An arginine, flanked by others on a helical face, is the landmark of this site on an FMN-binding domain-containing protein from the FCB group. The binder is a 76-residue miniprotein. All structures and binding outcomes here come from computer prediction, and none is measured.

Target: MTLALAVLLLTAQNPAAPPAKLVASIARLFGPGTRVDTLRVDTASVLRVSRADSLLGFAAVGNVLGKDQPITFLVAIDPADRLKDVDILVYREPYGGEVAYEPWRRQFRGKSAGDSLRVGKEIRSISGATISVHAVTRGVRRMLSDLTAWHQSGAIR

Starting binder: MSYYYNKLPAMGVPPRNEAELRLALQIVKLIIKYMEGGMTLEEVLKEIEKRGKELGVSETSTEDYKDAVMMLLLHQ

The predicted pose of the binder on its target:
Amino acid sequence: MTLALAVLLLTAQNPAAPPAKLVASIARLFGPGTRVDTLRVDTASVLRVSRADSLLGFAAVGNVLGKDQPITFLVAIDPADRLKDVDILVYREPYGGEVAYEPWRRQFRGKSAGDSLRVGKEIRSISGATISVHAVTRGVRRMLSDLTAWHQSGAIR
Amino acid sequence: MSYYYNKLPAMGVPPRNEAELRLALQIVKLIIKYMEGGMTLEEVLKEIEKRGKELGVSETSTEDYKDAVMMLLLHQ
């Protein structure tokens, strides 16, 4: 399945995720020439990304309420269940958008479900964006935990 | 069911199992008591921790619920 088709199917199930931003994020993280399959687990949808029949990882879209509006984000993991990246797909408020900036997001790279991933421990806050920083960190940590558990149990493979 | 029942899942802490669901429902009652002036934020957070342990919710998930509630009530 092509990346564009897989994204179209996922965004039909998660209308908060803009297709163009999701396509761009997956292409940036996994590179060209990938096969993308949409998997269903419970009520969630997970993108499985592979190249030449080799697994490259998984990605999923989540939403967390910031101060007043949802923040739509992407979590991507490698085959060893470590975070490849976190991407902010939609930010809907006038303040706190610094959570989308690469210097803050890079703090998640290489982390696994065994890491604490808490603001004030492994994750630095951003002055003026406290609620959004906490919301994204919480959403990422829980989604990483779910993806890891699903992968380890064989619910996604 | 109150407005706050839907806020917690939206804040990235949807219940994953029965213990978390029971905790989330109790948290809604604690938020209502807070809004009525019957509890402080510190008391709400301590009570969440206590009830999480009693219900068998993991320390990690209990901290997620405490974090979400703290951010929600800071907005108030």

That arginine is the target's R142, with R138 and R141 nearby. Each step alters the current lead, meaning the best design so far, and is compared with it.

## Step 1: position 14

Is the P14→E variant predicted to bind worse than the starting design? Yes, worse. In this binder loop, proline and glutamate make the same backbone hydrogen bond to the target's R142. The contacts leave the decline unexplained.

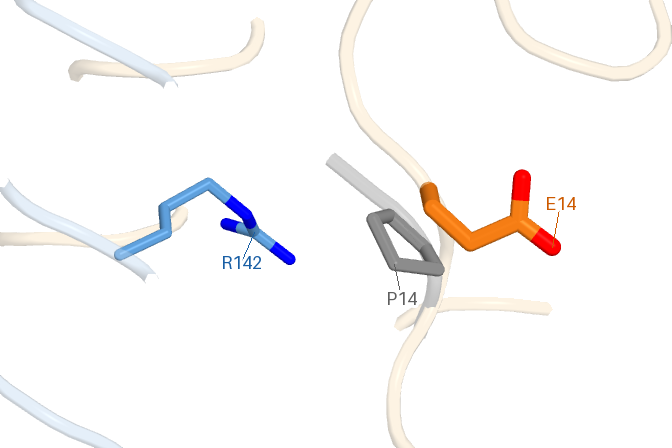
P14→E beside the target's R142, with the old side chain in gray, the new one in orange and target residues in blue. In every panel, a dashed line is a polar contact in that particular model; the description keeps to bonds found in a majority of the models.

## Step 2: position 13

True or false: V13→A strengthens predicted binding. False; it gets far weaker. The binder's loop valine rests against the target's R138 and R142, whereas alanine only grazes R142. Arginine has a hydrocarbon stem beneath its charged tip, and alanine is probably too short to cover it.

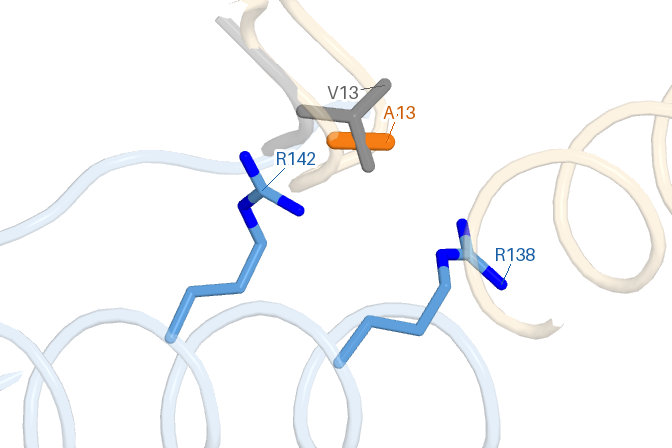
V13→A with the target's R138 and R142.

## Step 3: position 64

What is your best estimate: does D64→A strengthen, weaken or preserve binding? It weakens it greatly, by this prediction. From the binder's fourth helix, D64 forms salt bridges with the target's R118 and R141 and lies against R138 and R142. Alanine has no charge to offer these arginines, and the variant cannot be placed reliably on the target.

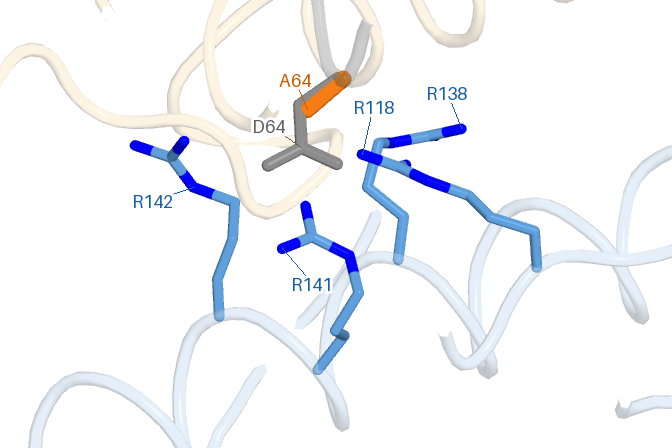
D64→A overlaid on the lead's pose, with the target's R118, R138, R141 and R142.

## Step 4: position 68

Would the A68→V variant be a stronger or a weaker candidate? Weaker, the prediction suggests. Both residues touch the target's R138 from the fourth helix, but with valine the binder's D64 loses its packing against R142. The branched side chain may nudge the helix out of its close fit.

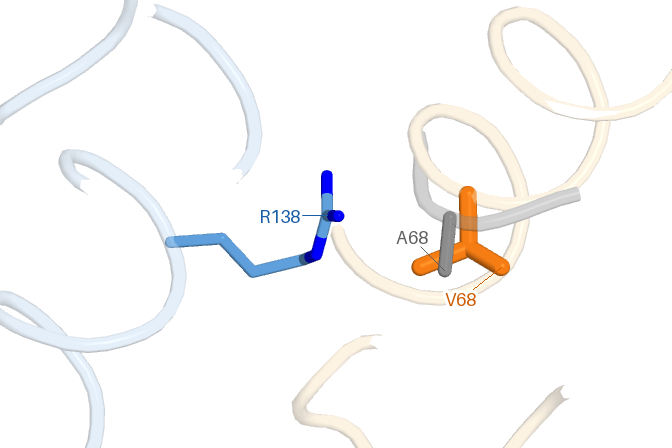
A68→V with the target's R138.

## Step 5: position 63

Does E63→V improve recognition of the target? No, predicted recognition worsens. This glutamate in the fourth helix only brushes the target's R118, and valine makes firmer contact. The added packing may be outweighed by the loss of a negative charge near the arginines, or by valine's poorer fit to a helix.

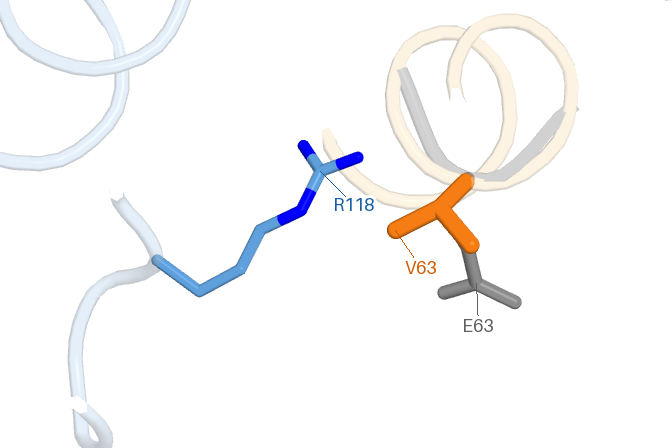
E63→V with the target's R118.

## Step 6: position 63 again

Could you check whether the E63→R version is a better binder than the current lead? It is predicted to be a far poorer one. The light touch on the target's R118 gives way to a complex with no dependable arrangement. Since arginine suits helices well, charge is the likelier common explanation: removing the acid hurts, and reversing it hurts more.

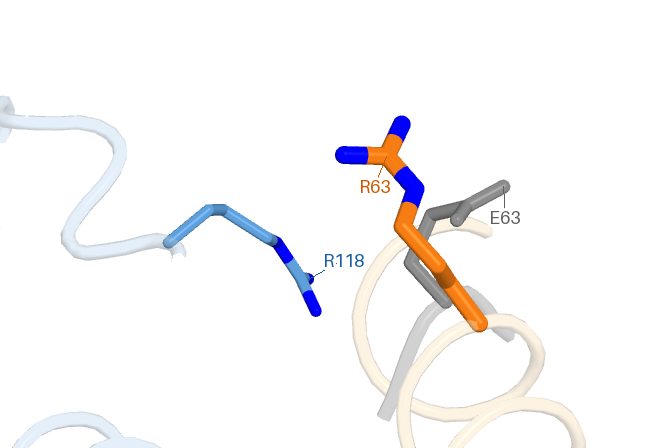
E63→R with the target's R118.

## Step 7: position 64 again

Is the D64→S variant expected to bind worse than the current lead? Yes, far worse, and its placement is uncertain. Serine can form hydrogen bonds, but it cannot reproduce aspartate's salt bridges to the target's R118 and R141. Polarity alone appears insufficient.

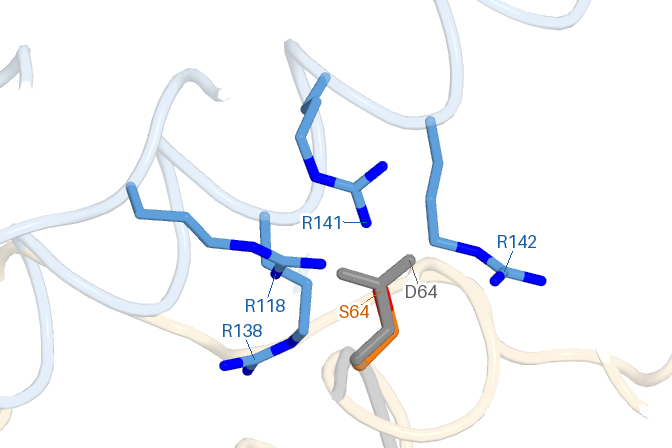
D64→S overlaid on the lead's pose, with the target's R118, R138, R141 and R142.

## Step 8: lysine at 64

True or false: D64→K strengthens modelled binding. False; it gets much weaker, with no trustworthy pose. Lysine puts a positive charge where aspartate pairs with the target's arginines. Alanine, serine and lysine all lack the negative charge, which suggests that this is what the position needs.

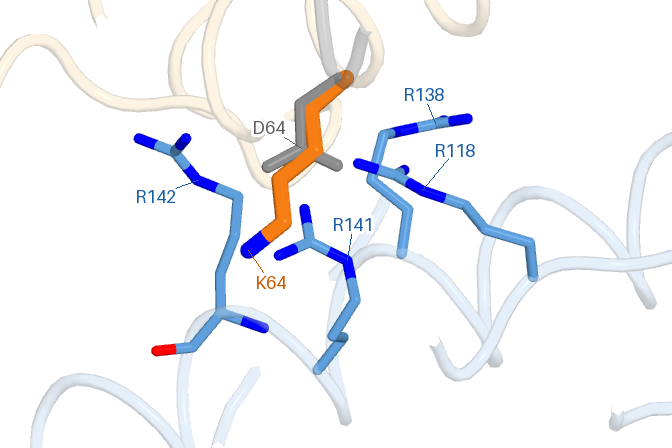
D64→K overlaid on the lead's pose, with the target's R118, R138, R141 and R142.

## Step 9: positions 13, 16, 20 and 71

Would you estimate that V13→Y + R16→Y + E20→D + M71→I strengthens, weakens or preserves binding? The computed result is a large weakening. In the lead, V13 packs against the target's R138 and R142, R16 pairs with D146, E20 pairs with R142, and M71 rests on I131 and H134. The variant has no convincing docked position. Added bulk in the loop, a shorter acid or branching in the fourth helix could each contribute, so no single substitution can be blamed.

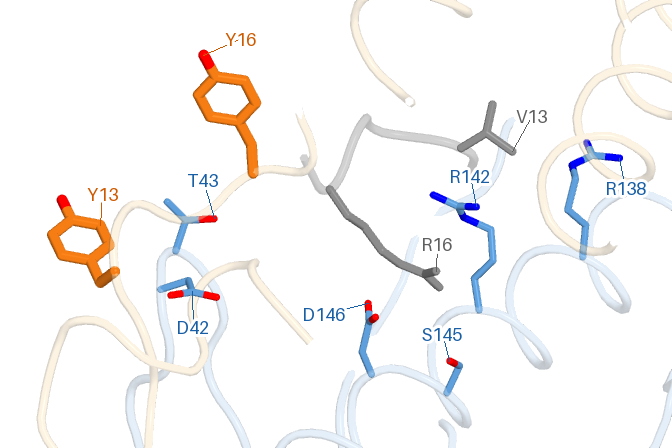
V13→Y + R16→Y overlaid on the lead's pose, with the target's D42, T43, R138, R142, S145 and D146.

## Step 10: position 67

Would D67→E make a stronger or a weaker candidate? Neither; it is predicted to be about equivalent. Both acids, on the fourth helix, hydrogen-bond to the target's H134 and form a salt bridge with R138. Glutamate adds packing on R138, and the binder's S61 gains a hydrogen bond to R142, without clear benefit. Either length seems acceptable, and the lead keeps D67.

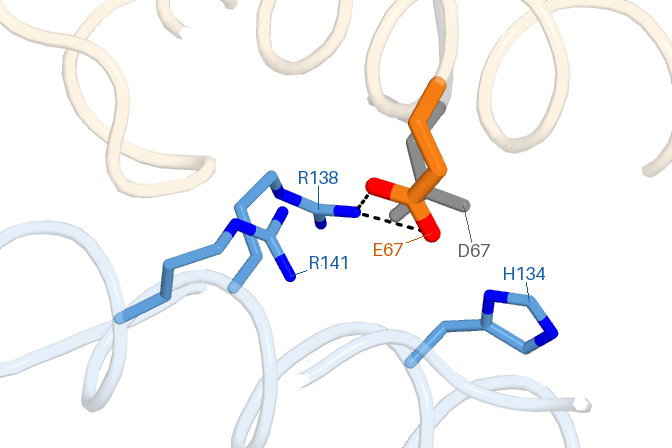
D67→E with the target's H134, R138 and R141.

## Step 11: position 20

Does E20→S confer better recognition of the target? No, modelled recognition worsens. Glutamate reaches from the binder's second helix to form a salt bridge with the target's R142, while serine makes no lasting contact. The binder's V13 and D64 also stop packing on R142, so the bridge may hold that arginine in place for them.

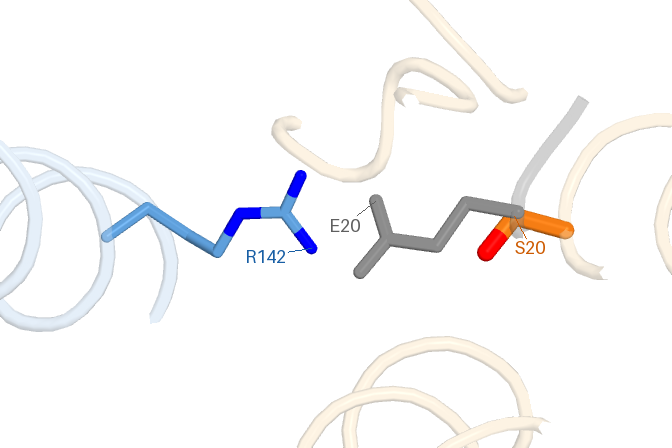
E20→S with the target's R142.

## Step 12: position 14 again

Is the P14→K version a better binder than the current lead? Yes, it is predicted to be better, and it becomes the lead. The loop keeps its backbone hydrogen bond to the target's R142, and the binder's S61 gains one to the same arginine. That S61 bond also appears with D67→E, to no advantage, so the contacts do not settle why lysine helps where glutamate hurts.

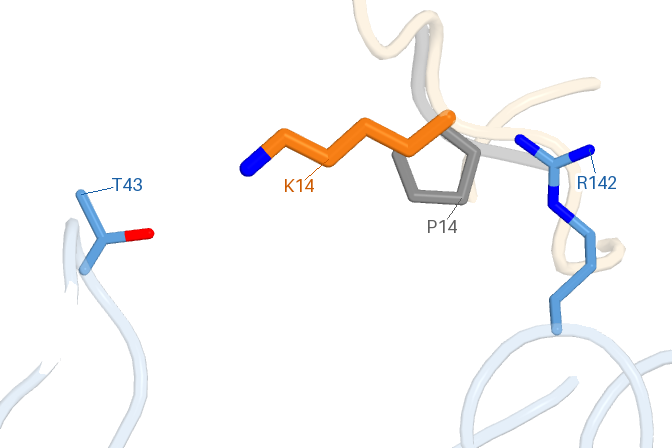
P14→K with the target's T43 and R142.

## Step 13: positions 19, 21, 60 and 61

Is the A19→R + L21→A + T60→W + S61→T variant predicted to bind worse than the current lead? No, it is better, and all four substitutions carry forward.

In the fourth helix, T60 has a backbone-mediated hydrogen bond to the target's R118. W60 instead packs on R141 and S145, hydrogen-bonds to the backbone of A113 and D115, and has a backbone-mediated bond to R141. T61 drops serine's bond to R142, while positions 19 and 21 in the second helix have no steady target contact before or after.

Elsewhere in the binder, R16 trades a hydrogen bond to R142's backbone for one to S145, D64 and D67 gain packing on R141 and R138 respectively, and V13 loses its packing. Tryptophan's broad ring is a plausible contributor, but no variant tests it alone.

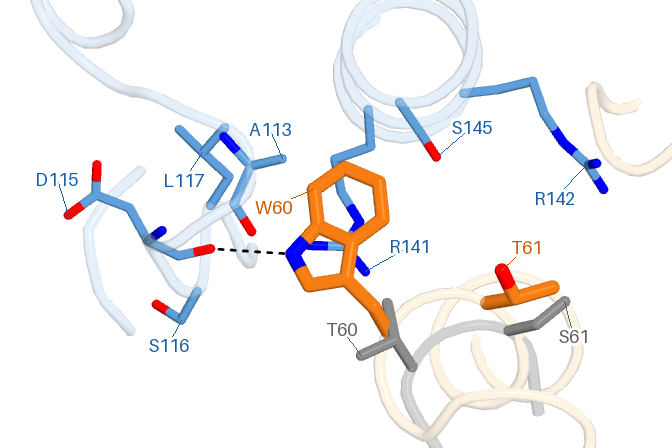
T60→W + S61→T with the target's A113, D115, S116, L117, R141, R142 and S145.

## Step 14: position 58

True or false: S58→D strengthens predicted binding. False; it gets weaker. Neither loop residue steadily touches the target, so the effect is probably indirect. The binder's W60 loses its hydrogen bonds to A113 and D115 and gains packing on S116. R16 swaps S145 for R142's backbone, and V13 returns to R138. An extra acid is evidently no automatic help.

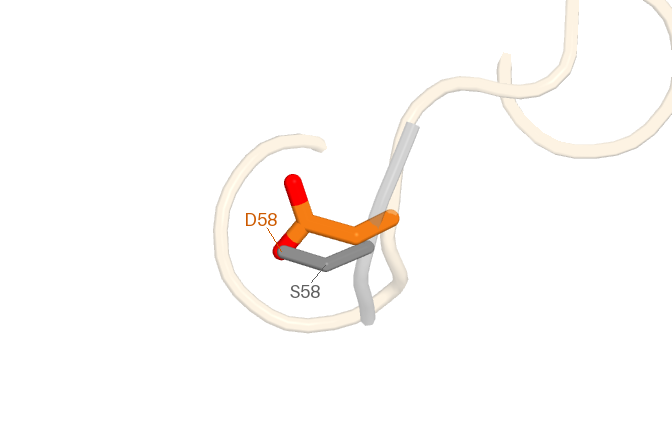
S58→D, with no target residue close enough to draw.

## Step 15: position 7

By your estimate, does K7→Y strengthen, weaken or preserve binding? It weakens it sharply, according to the prediction. Lysine in the binder's first helix lies against the target's strand residue L65, whereas tyrosine finds no stable contact. The binder shifts, and its A10 and M11 lose L65 too, including A10's backbone hydrogen bond. New contacts from Y5 to the target's N63, and from V13 and R16 to R142, do not compensate. The rigid ring may not fit where a flexible chain does.

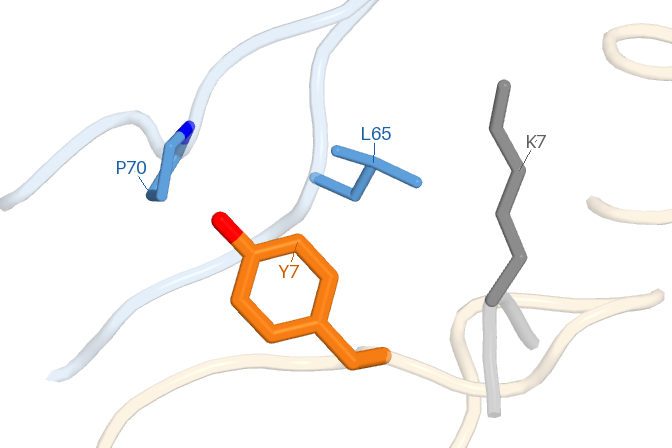
K7→Y with the target's L65 and P70, the old binder overlaid on the new pose.

## Step 16: position 1

Would the M1→D variant be a stronger or a weaker candidate? Weaker, as modelled. The binder's first residue has no sustained target contact in either form. R16 loses its hydrogen bond to the target's S145 and D64 its packing on R141, but how the substitution causes this is unclear.

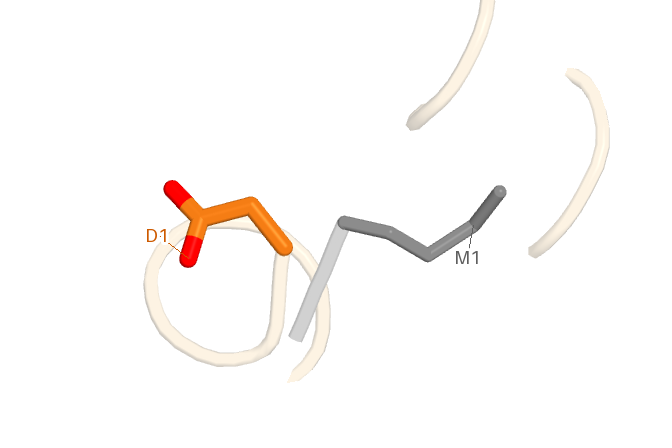
M1→D, with no target residue close enough to draw.

## Step 17: position 26

Does Q26→E improve recognition of the target? Yes, predicted recognition improves, and the substitution is kept. Neither residue, in the second helix, holds a contact with the target. The binder's M71 gains packing on T130 and I131, while W60 gains packing on L117 and loses its bonds to A113 and D115. Extra negative charge might suit this basic surface, but the acids at 1 and 58 do not help, so the cause remains uncertain.

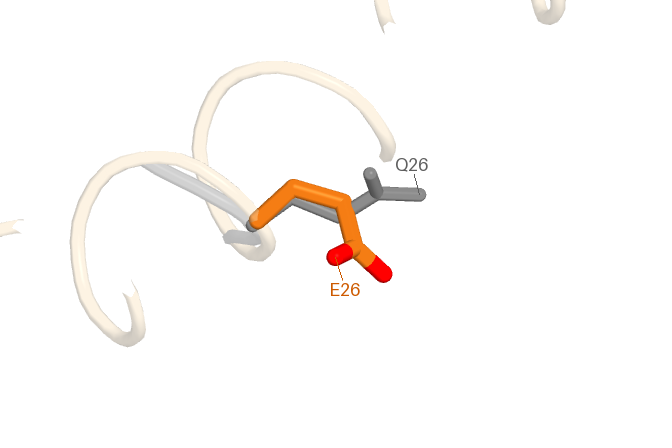
Q26→E, with no target residue close enough to draw.

## What the target wants

The best design overall carries P14→K + A19→R + L21→A + Q26→E + T60→W + S61→T. It is predicted to bind far better than the start, with a confidently modelled interface.

Final binder: MSYYYNKLPAMGVKPRNEREARLALEIVKLIIKYMEGGMTLEEVLKEIEKRGKELGVSEWTTEDYKDAVMMLLLHQ

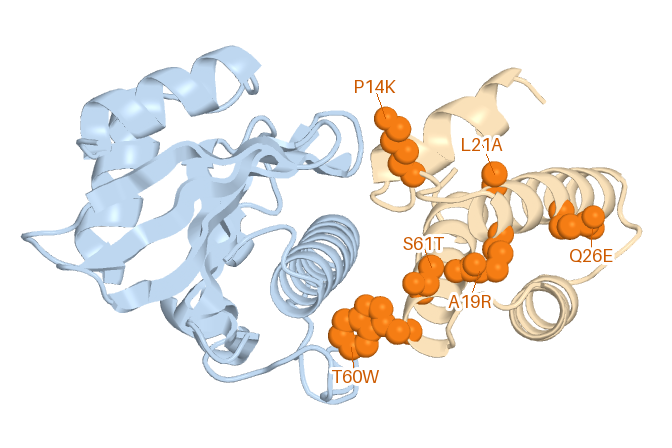
The final complex, with the target in pale blue, the binder in pale orange and side chains that differ from the start as orange spheres.

The predictions favor acids placed against the target's arginines: the binder's D64 at R141, E20 at R142, either acid at 67 by R138 and H134, and E63 near R118. The binder's R16 supplies the opposite charge for the target's D146.

Around these, they favor slender K7, with A10 and M11, against the target's L65, a small residue at 68 beside R138, lysine at loop position 14 and glutamate at 26. W60 covers the target's A113, L117 and R141, and M71 covers T130, I131 and H134, though neither position is varied alone.

They disfavor neutral or positive replacements at 63 and 64, serine at 20, tyrosine at 7, valine at 68 and acids at 1, 14 or 58. Shrinking V13 is also costly in the starting design, although that valine is no longer a steady contact in the final one.